Researcher: The target is a stress-response A/B barrel domain-containing protein from Trichoderma.

Target sequence: MTQRVHRVTMFKLPKKEDQEKLLALYETVRDTSTKDGKPYILSMAVGACEPDQRSQGYDFAAKFEFASLEDMRYYDDECPAHQALKAAARSLDVGGLMTIYFKELLTGGI

Starting nanobody binder, numbered sequentially along the chain: QVQLVESGGGLVQPGGSLRLSCAASGFTSNRYIANWYRQVPGQGLEWVTSIFDDGTSFYADSVKGRFTVSRDNPKSTVSLQMNSLKPEDTGVYYCMAVPLGSSRRPHWGQGTQVTVSS

Co-folded model of the target and the binder:
Amino acid sequence: MTQRVHRVTMFKLPKKEDQEKLLALYETVRDTSTKDGKPYILSMAVGACEPDQRSQGYDFAAKFEFASLEDMRYYDDECPAHQALKAAARSLDVGGLMTIYFKELLTGGI
Amino acid sequence: QVQLVESGGGLVQPGGSLRLSCAASGFTSNRYIANWYRQVPGQGLEWVTSIFDDGTSFYADSVKGRFTVSRDNPKSTVSLQMNSLKPEDTGVYYCMAVPLGSSRRPHWGQGTQVTVSS
Repeated sequence: MTQRVHRVTMFKLPKKEDQEKLLALYETVRDTSTKDGKPYILSMAVGACEPDQRSQGYDFAAKFEFASLEDMRYYDDECPAHQALKAAARSLDVGGLMTIYFKELLTGGI
Repeated sequence: QVQLVESGGGLVQPGGSLRLSCAASGFTSNRYIANWYRQVPGQGLEWVTSIFDDGTSFYADSVKGRFTVSRDNPKSTVSLQMNSLKPEDTGVYYCMAVPLGSSRRPHWGQGTQVTVSS
């Protein structure tokens, strides 16, 4: 069994309009991202954060799962849908950005 | 029913220009992101440019300075002016649009062939 790679990206987007634009770009990623002609993103969830002071101003987040580090790096470096999203993010008023990713060490839930 | 129809492709010599057009119909408003992608022979699909509903646009590095995307919201059209064309710009160019606000699927046109060859 290969460990999935989880990727979390958090944004500070003070303008609500920018959150809406970024969501539309993530919909494009969901619907058009392929590797060798096949879908390769195992799971994604994207949303506006609920208010909480512990969030330190982050207000938008995207969660992805990949089968491998290779697939995650393809998303970073080669995926055309992600290239468009990154270029668009440079035109948005992004006050902060954090990306982390990790291989599963423990999984659970129902 | 959303439809996107590209036109303006053709054969051109290196250094030449072409203007692609994408006619969008079936959207309830101008609130969508419009995109151009291309399928280059021997390579995968490549993002070229995008334009938001407010006219804000952005470009892949390979075309920046040579290509200009624009939109005419009253006519529901998106255009791609391609100048200083190179053989590596050869490919099938696709218009794609993503609605803003509501969860909507991307919509793709059929593609138009651009060939840059002497």

Modeller: All structures and outcomes here are model predictions, so experiments might show something different.

Researcher: The binder's F52, in CDR2, rests against the target's K21 and L25. Is the F52Y variant predicted to strengthen or weaken binding?

Modeller: Predicted to weaken it, and no reliable pose emerges. Tyrosine's added hydroxyl may be hard to accommodate against leucine and the nonpolar stem of lysine. The starting design remains the template, the best design so far, on which each variant is built.

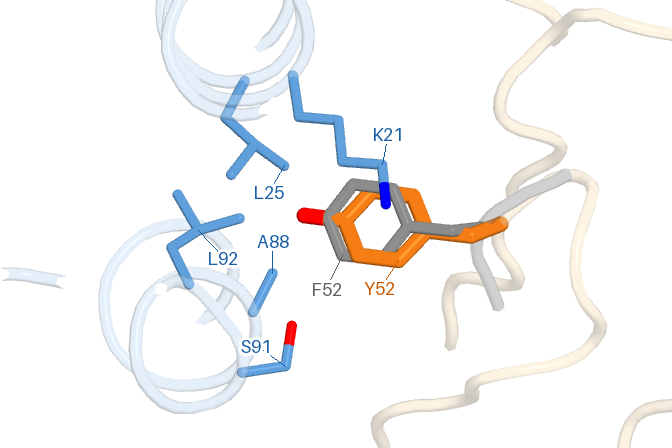
F52Y beside the target's K21, L25 and L92, with the old side chain gray, the new one orange and target residues blue. Only one of the repeated predictions is pictured each time, with dashes for its possible hydrogen bonds; the discussion ignores those that don't recur across predictions.

Researcher: Nearby in CDR2, D54 forms a salt bridge with the target's K21. How do you rate D54F?

Modeller: Very harmful to predicted binding, with no dependable placement on the target. Phenylalanine cannot pair with lysine's positive charge, which probably explains the loss.

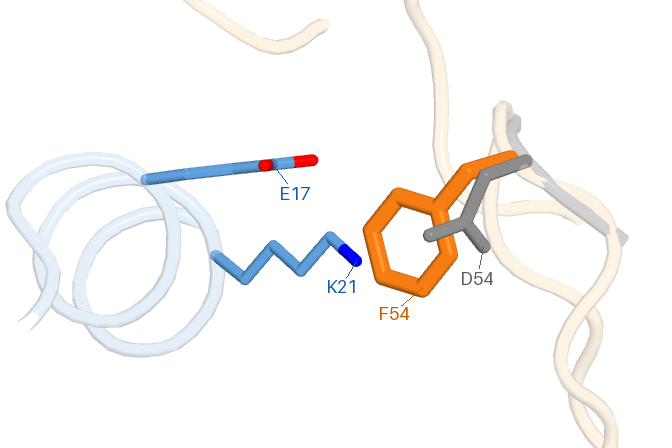
D54F laid onto the earlier pose, with the target's E17 and K21.

Researcher: Would F52M, replacing the ring that lies on the target's K21 and L25, bind weaker than the template, or stronger?

Modeller: Weaker, the model suggests, and its pose is uncertain. Methionine is nonpolar but flexible. Taken with tyrosine, this implies that the site prefers a flat, rigid, wholly nonpolar side chain.

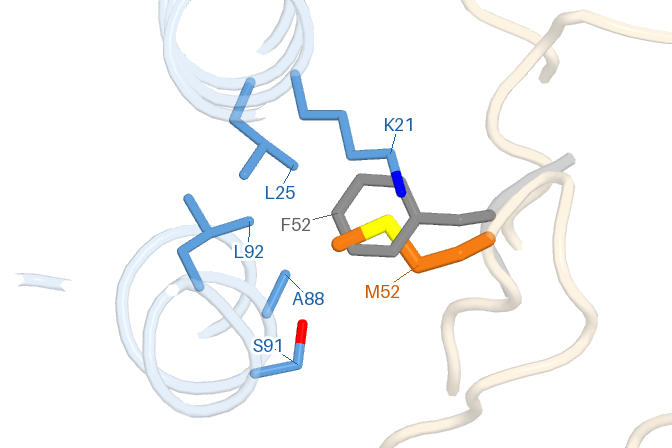
F52M with the target's K21, L25 and L92.

Researcher: In CDR1, I33 only grazes the target's A24 and L25. Does I33L help, hurt or make no difference?

Modeller: It helps in the prediction and becomes the template. Leucine settles against L25, although the binder's P106 loses the target's T32. Moving the branch farther from the backbone may improve the fit to this helical surface.

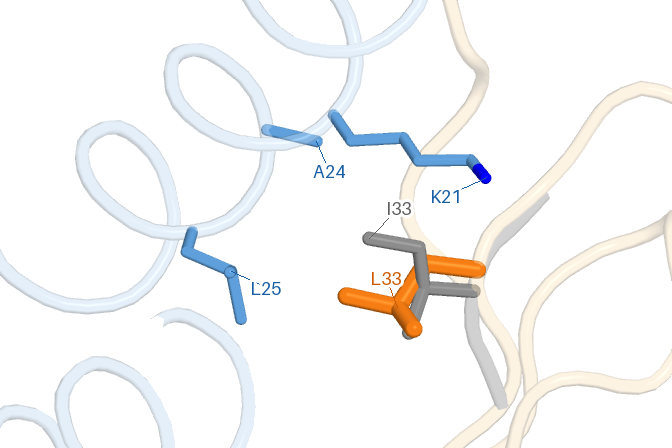
I33L with the target's K21, A24 and L25.

Researcher: S103, in CDR3, brushes the target's E27. Could S103N give the binder a tighter hold?

Modeller: No, a looser hold is predicted. Asparagine finds no lasting partner. The binder's R104 gains contact with the target's L23, but framework residue W47 loses P80 and Q83, so the replacement may shift how the whole binder sits.

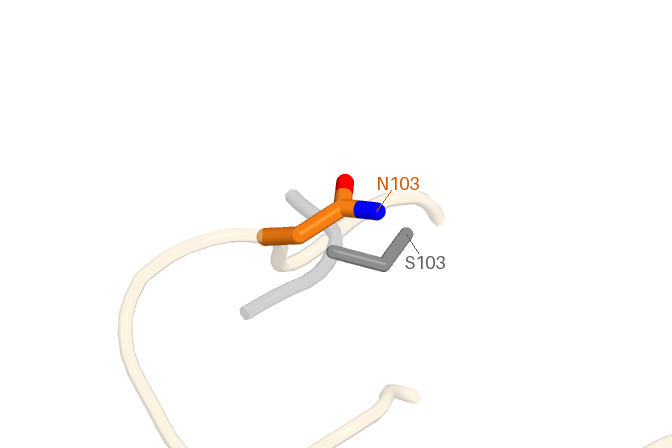
S103N with the old binder laid onto the new pose and no target residue near enough to draw.

Researcher: The next variant combines L33I and Y59R. L33 lies against the target's L25, while Y59 in CDR2 has no stable contact. Is the pair predicted to strengthen or weaken binding?

Modeller: Predicted to strengthen it, and this becomes the template. I33 now meets the target's K21 and L25. The binder's F52 trades L25 for A88 and L92, and its L100 reaches K21. Since position 33 is back to its original residue, Y59R alone separates this design from the start and appears to supply the gain. R59 has no consistent target contact, so the mechanism is unclear.

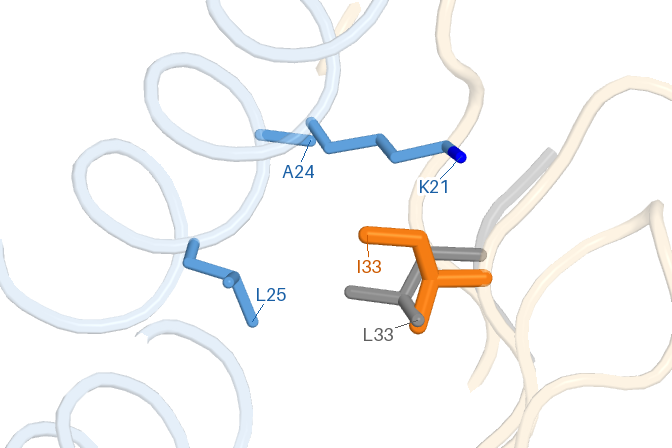
L33I with the target's K21, A24 and L25.

Researcher: P106, in CDR3, sits against the target's D31. How do you rate P106F?

Modeller: Most likely very harmful, and the model cannot place the binder with confidence. Proline may hold the loop in shape, whereas phenylalanine frees the backbone and brings a bulky ring to an acidic residue.

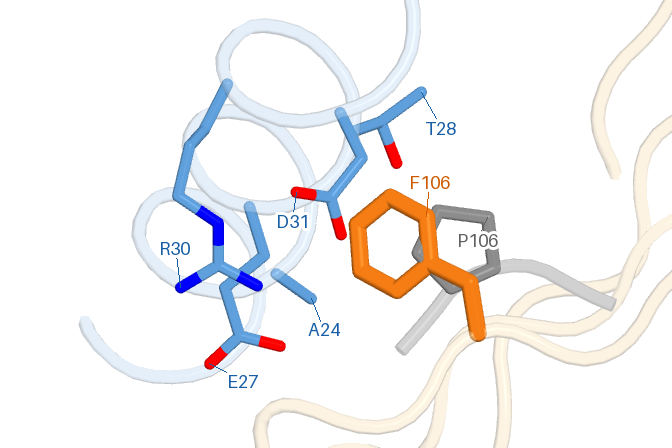
P106F with the target's E27, T28, R30 and D31.

Researcher: R104, also in CDR3, lies along the target's L23, A24 and E27. Would R104I bind weaker or stronger?

Modeller: Probably neither; predicted binding is roughly equal, and the template stays. Isoleucine keeps only a glancing contact with E27, suggesting that arginine's packing contributes little overall.

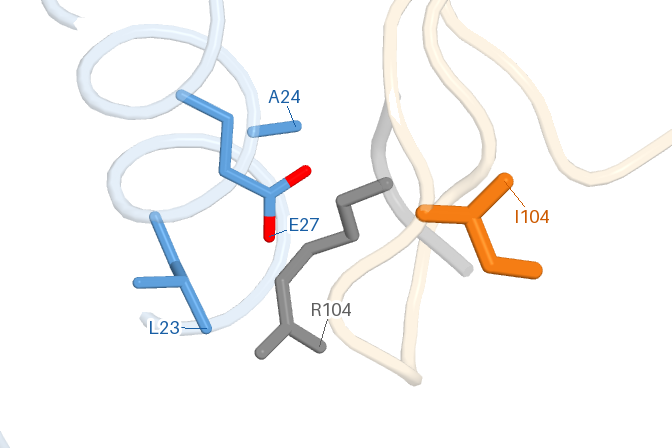
R104I with the target's L23, A24 and E27.

Researcher: F52 now touches the target's K21, A88 and L92, and D54 pairs with K21. Do F52W and D54E together help, hurt or change nothing?

Modeller: They hurt predicted binding badly, leaving no convincing pose. Tryptophan may be too large, or glutamate may carry the charge too far out. Neither is tested alone, so the blame cannot be assigned.

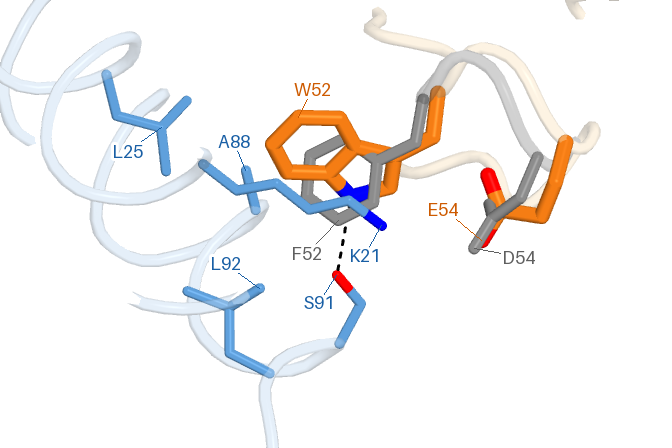
F52W and D54E with the target's K21, L25, A88 and L92.

Researcher: Could D54Y, at that same salt bridge to the target's K21, tighten the hold?

Modeller: No, the predicted hold is far looser and the pose unreliable. Tyrosine can form hydrogen bonds, but like phenylalanine it is bulky and uncharged. A compact acid seems the better partner for K21.

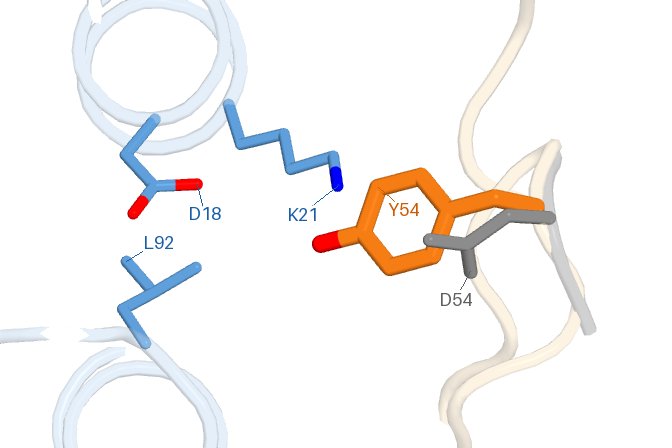
D54Y laid onto the earlier pose, with the target's D18, K21 and L92.

Researcher: T56, in CDR2, makes only slight contact with the target's S91. Is T56R predicted to strengthen or weaken binding?

Modeller: Predicted to strengthen it, so it joins the template. Arginine reaches the target's D18 and forms a salt bridge, while the binder's D53 gains one with K21. These pairings plausibly outweigh having R56 near the equally positive K21.

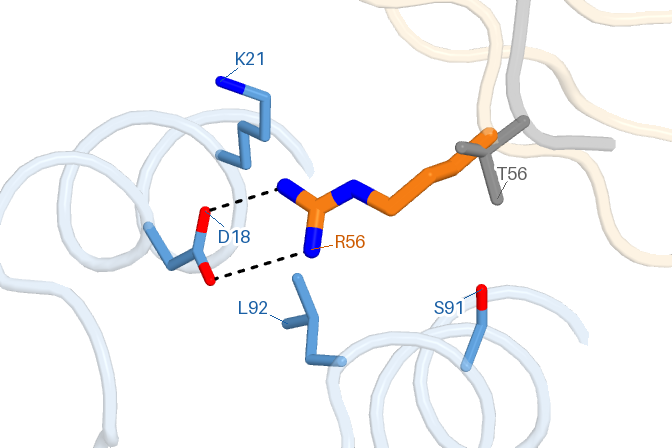
T56R with the target's D18, K21, S91 and L92.

Researcher: I33 rests on the target's K21 and L25, and R105 in CDR3 skims E27 and D31. How do you rate I33E with R105N?

Modeller: Most likely very harmful, with no trustworthy pose predicted. Glutamate puts a charge on a nonpolar patch, and asparagine removes a positive charge near acidic residues. Either or both could be responsible.

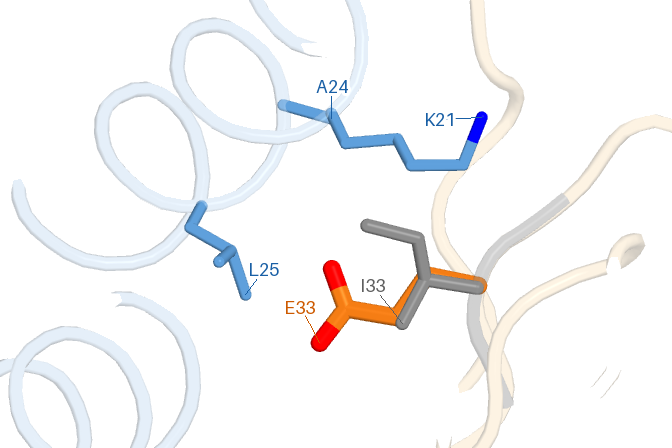
I33E laid onto the earlier pose, with the target's K21, A24 and L25.

Researcher: F58, in CDR2, covers the target's A87, A88 and S91. Would F58V bind weaker or stronger?

Modeller: Much weaker in the model, which finds no secure pose. Those small helical residues offer a shallow surface that a ring can span, and valine is probably too short.

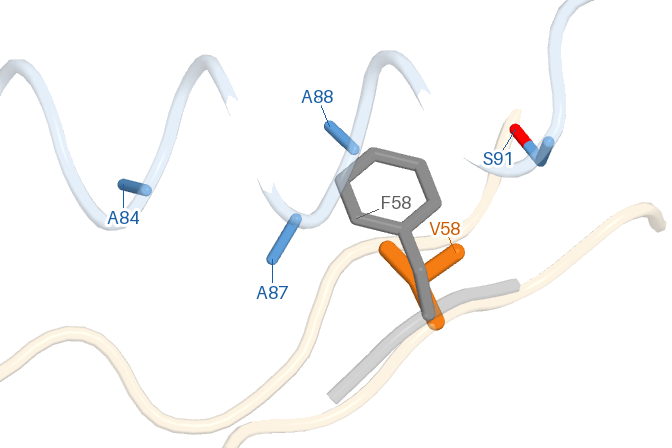
F58V with the target's A84, A87, A88 and S91.

Researcher: In the present template, R104 touches the target's L23, A24 and E27 and forms a salt bridge with E27. Does R104G help, hurt or make no difference?

Modeller: It helps predicted binding and is carried forward. Glycine's backbone forms hydrogen bonds with the target's E27 and R30. Isoleucine gave no gain here, so merely removing arginine seems insufficient. Glycine's small size and flexibility probably let the backbone approach the helix.

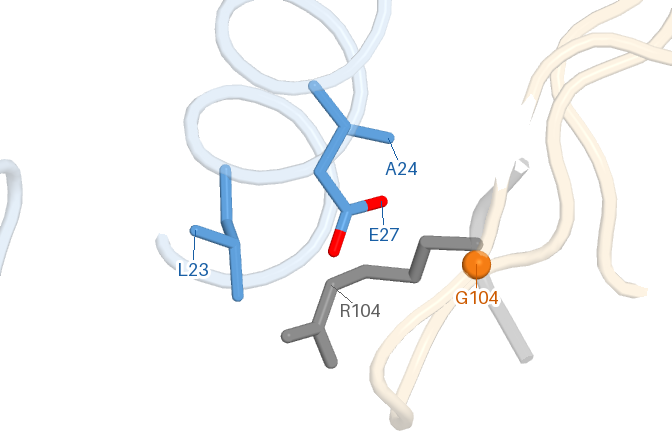
R104G with the target's L23, A24 and E27.

Researcher: V98, in CDR3, contacts the target's A24. Could V98I tighten the hold?

Modeller: No, the predicted hold stays similar, and the template keeps valine. Isoleucine also sits on A24, and its extra carbon finds no new partner. Like-charge encounters disappear between the binder's D54 and the target's D18, and between R56 and the target's K15, without evident benefit.

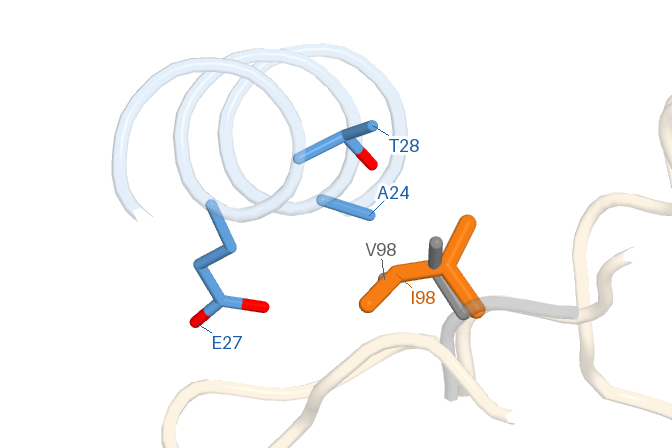
V98I with the target's A24, E27 and T28.

Researcher: Returning to F58, over the target's A87, A88 and S91, is F58Y predicted to strengthen or weaken binding?

Modeller: Predicted to weaken it greatly. Tyrosine keeps A87 and A88 but loses S91, and the binder's G104 loses its hydrogen bond to R30. The same like-charge encounters vanish as with V98I. The hydroxyl may nudge the binder out of position, though the contacts hardly explain so large a drop.

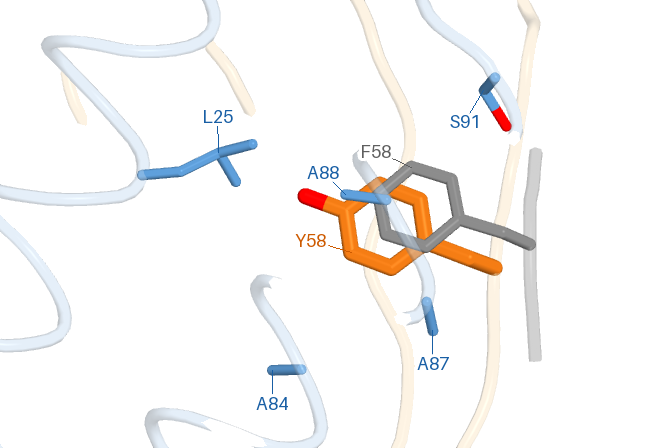
F58Y with the target's A84, A87, A88 and S91.

Researcher: R31, in CDR1, forms a salt bridge with the target's E20. How do you rate R31H?

Modeller: Harmful, most likely. In the model, histidine makes no lasting target contact. Being shorter and mostly uncharged, it presumably cannot replace the salt bridge, and losing those like-charge encounters again does not compensate.

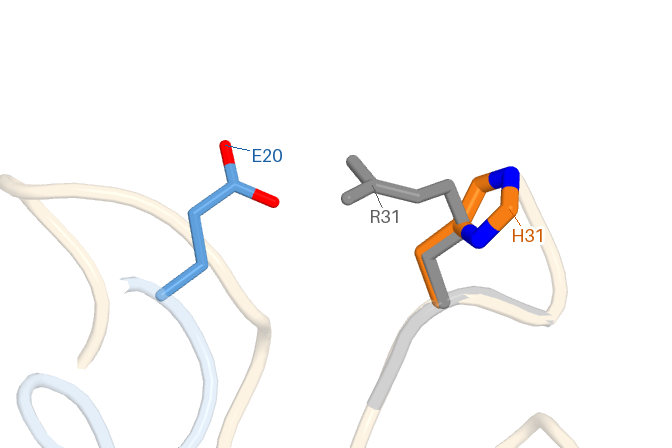
R31H with the target's E20.

Researcher: Which design is best overall?

Modeller: The one carrying T56R, Y59R and R104G. It has a confidently modelled interface and is predicted to bind far better than the start.

Its sequence is: QVQLVESGGGLVQPGGSLRLSCAASGFTSNRYIANWYRQVPGQGLEWVTSIFDDGRSFRADSVKGRFTVSRDNPKSTVSLQMNSLKPEDTGVYYCMAVPLGSSGRPHWGQGTQVTVSS

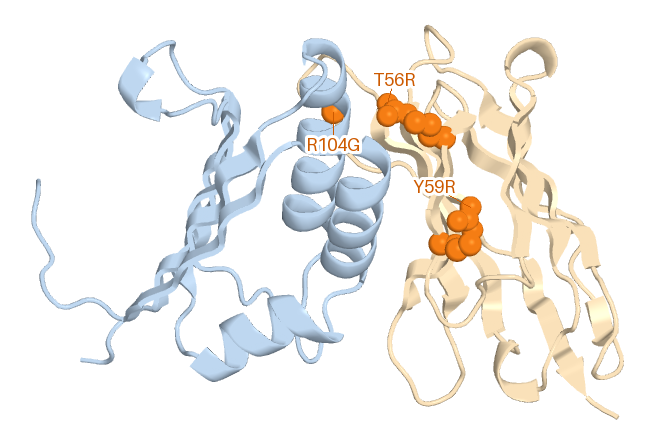
The whole final complex, with the target pale blue, the binder pale orange and the side chains that differ from the start as orange spheres.

Researcher: What does this target want from a binder?

Modeller: The predictions favor nonpolar packing on its helices, supported by well-placed charges. On the binder, that means phenylalanine at 52 against the target's K21 and L92, phenylalanine at 58 over A87, A88 and S91, and isoleucine or leucine at 33 against L25. Framework residues Y37, W47 and W108 also contact the target, though no variant tests them.

The favored charge pairs join the binder's D53 and D54 to the target's K21, R56 to D18, and R31 to E20. Arginine at 59 appears useful for reasons the contacts leave open. In CDR3, the predictions favor glycine at 104 for backbone hydrogen bonds to E27 and R30, proline at 106 against T28 and D31, and valine or isoleucine at 98 against A24.

They argue against tyrosine at 52 or 58, methionine at 52, valine at 58, aromatic rings at 54 or 106, asparagine at 103 and histidine at 31. Even a chemically conservative replacement can be costly where a phenylalanine meets this surface.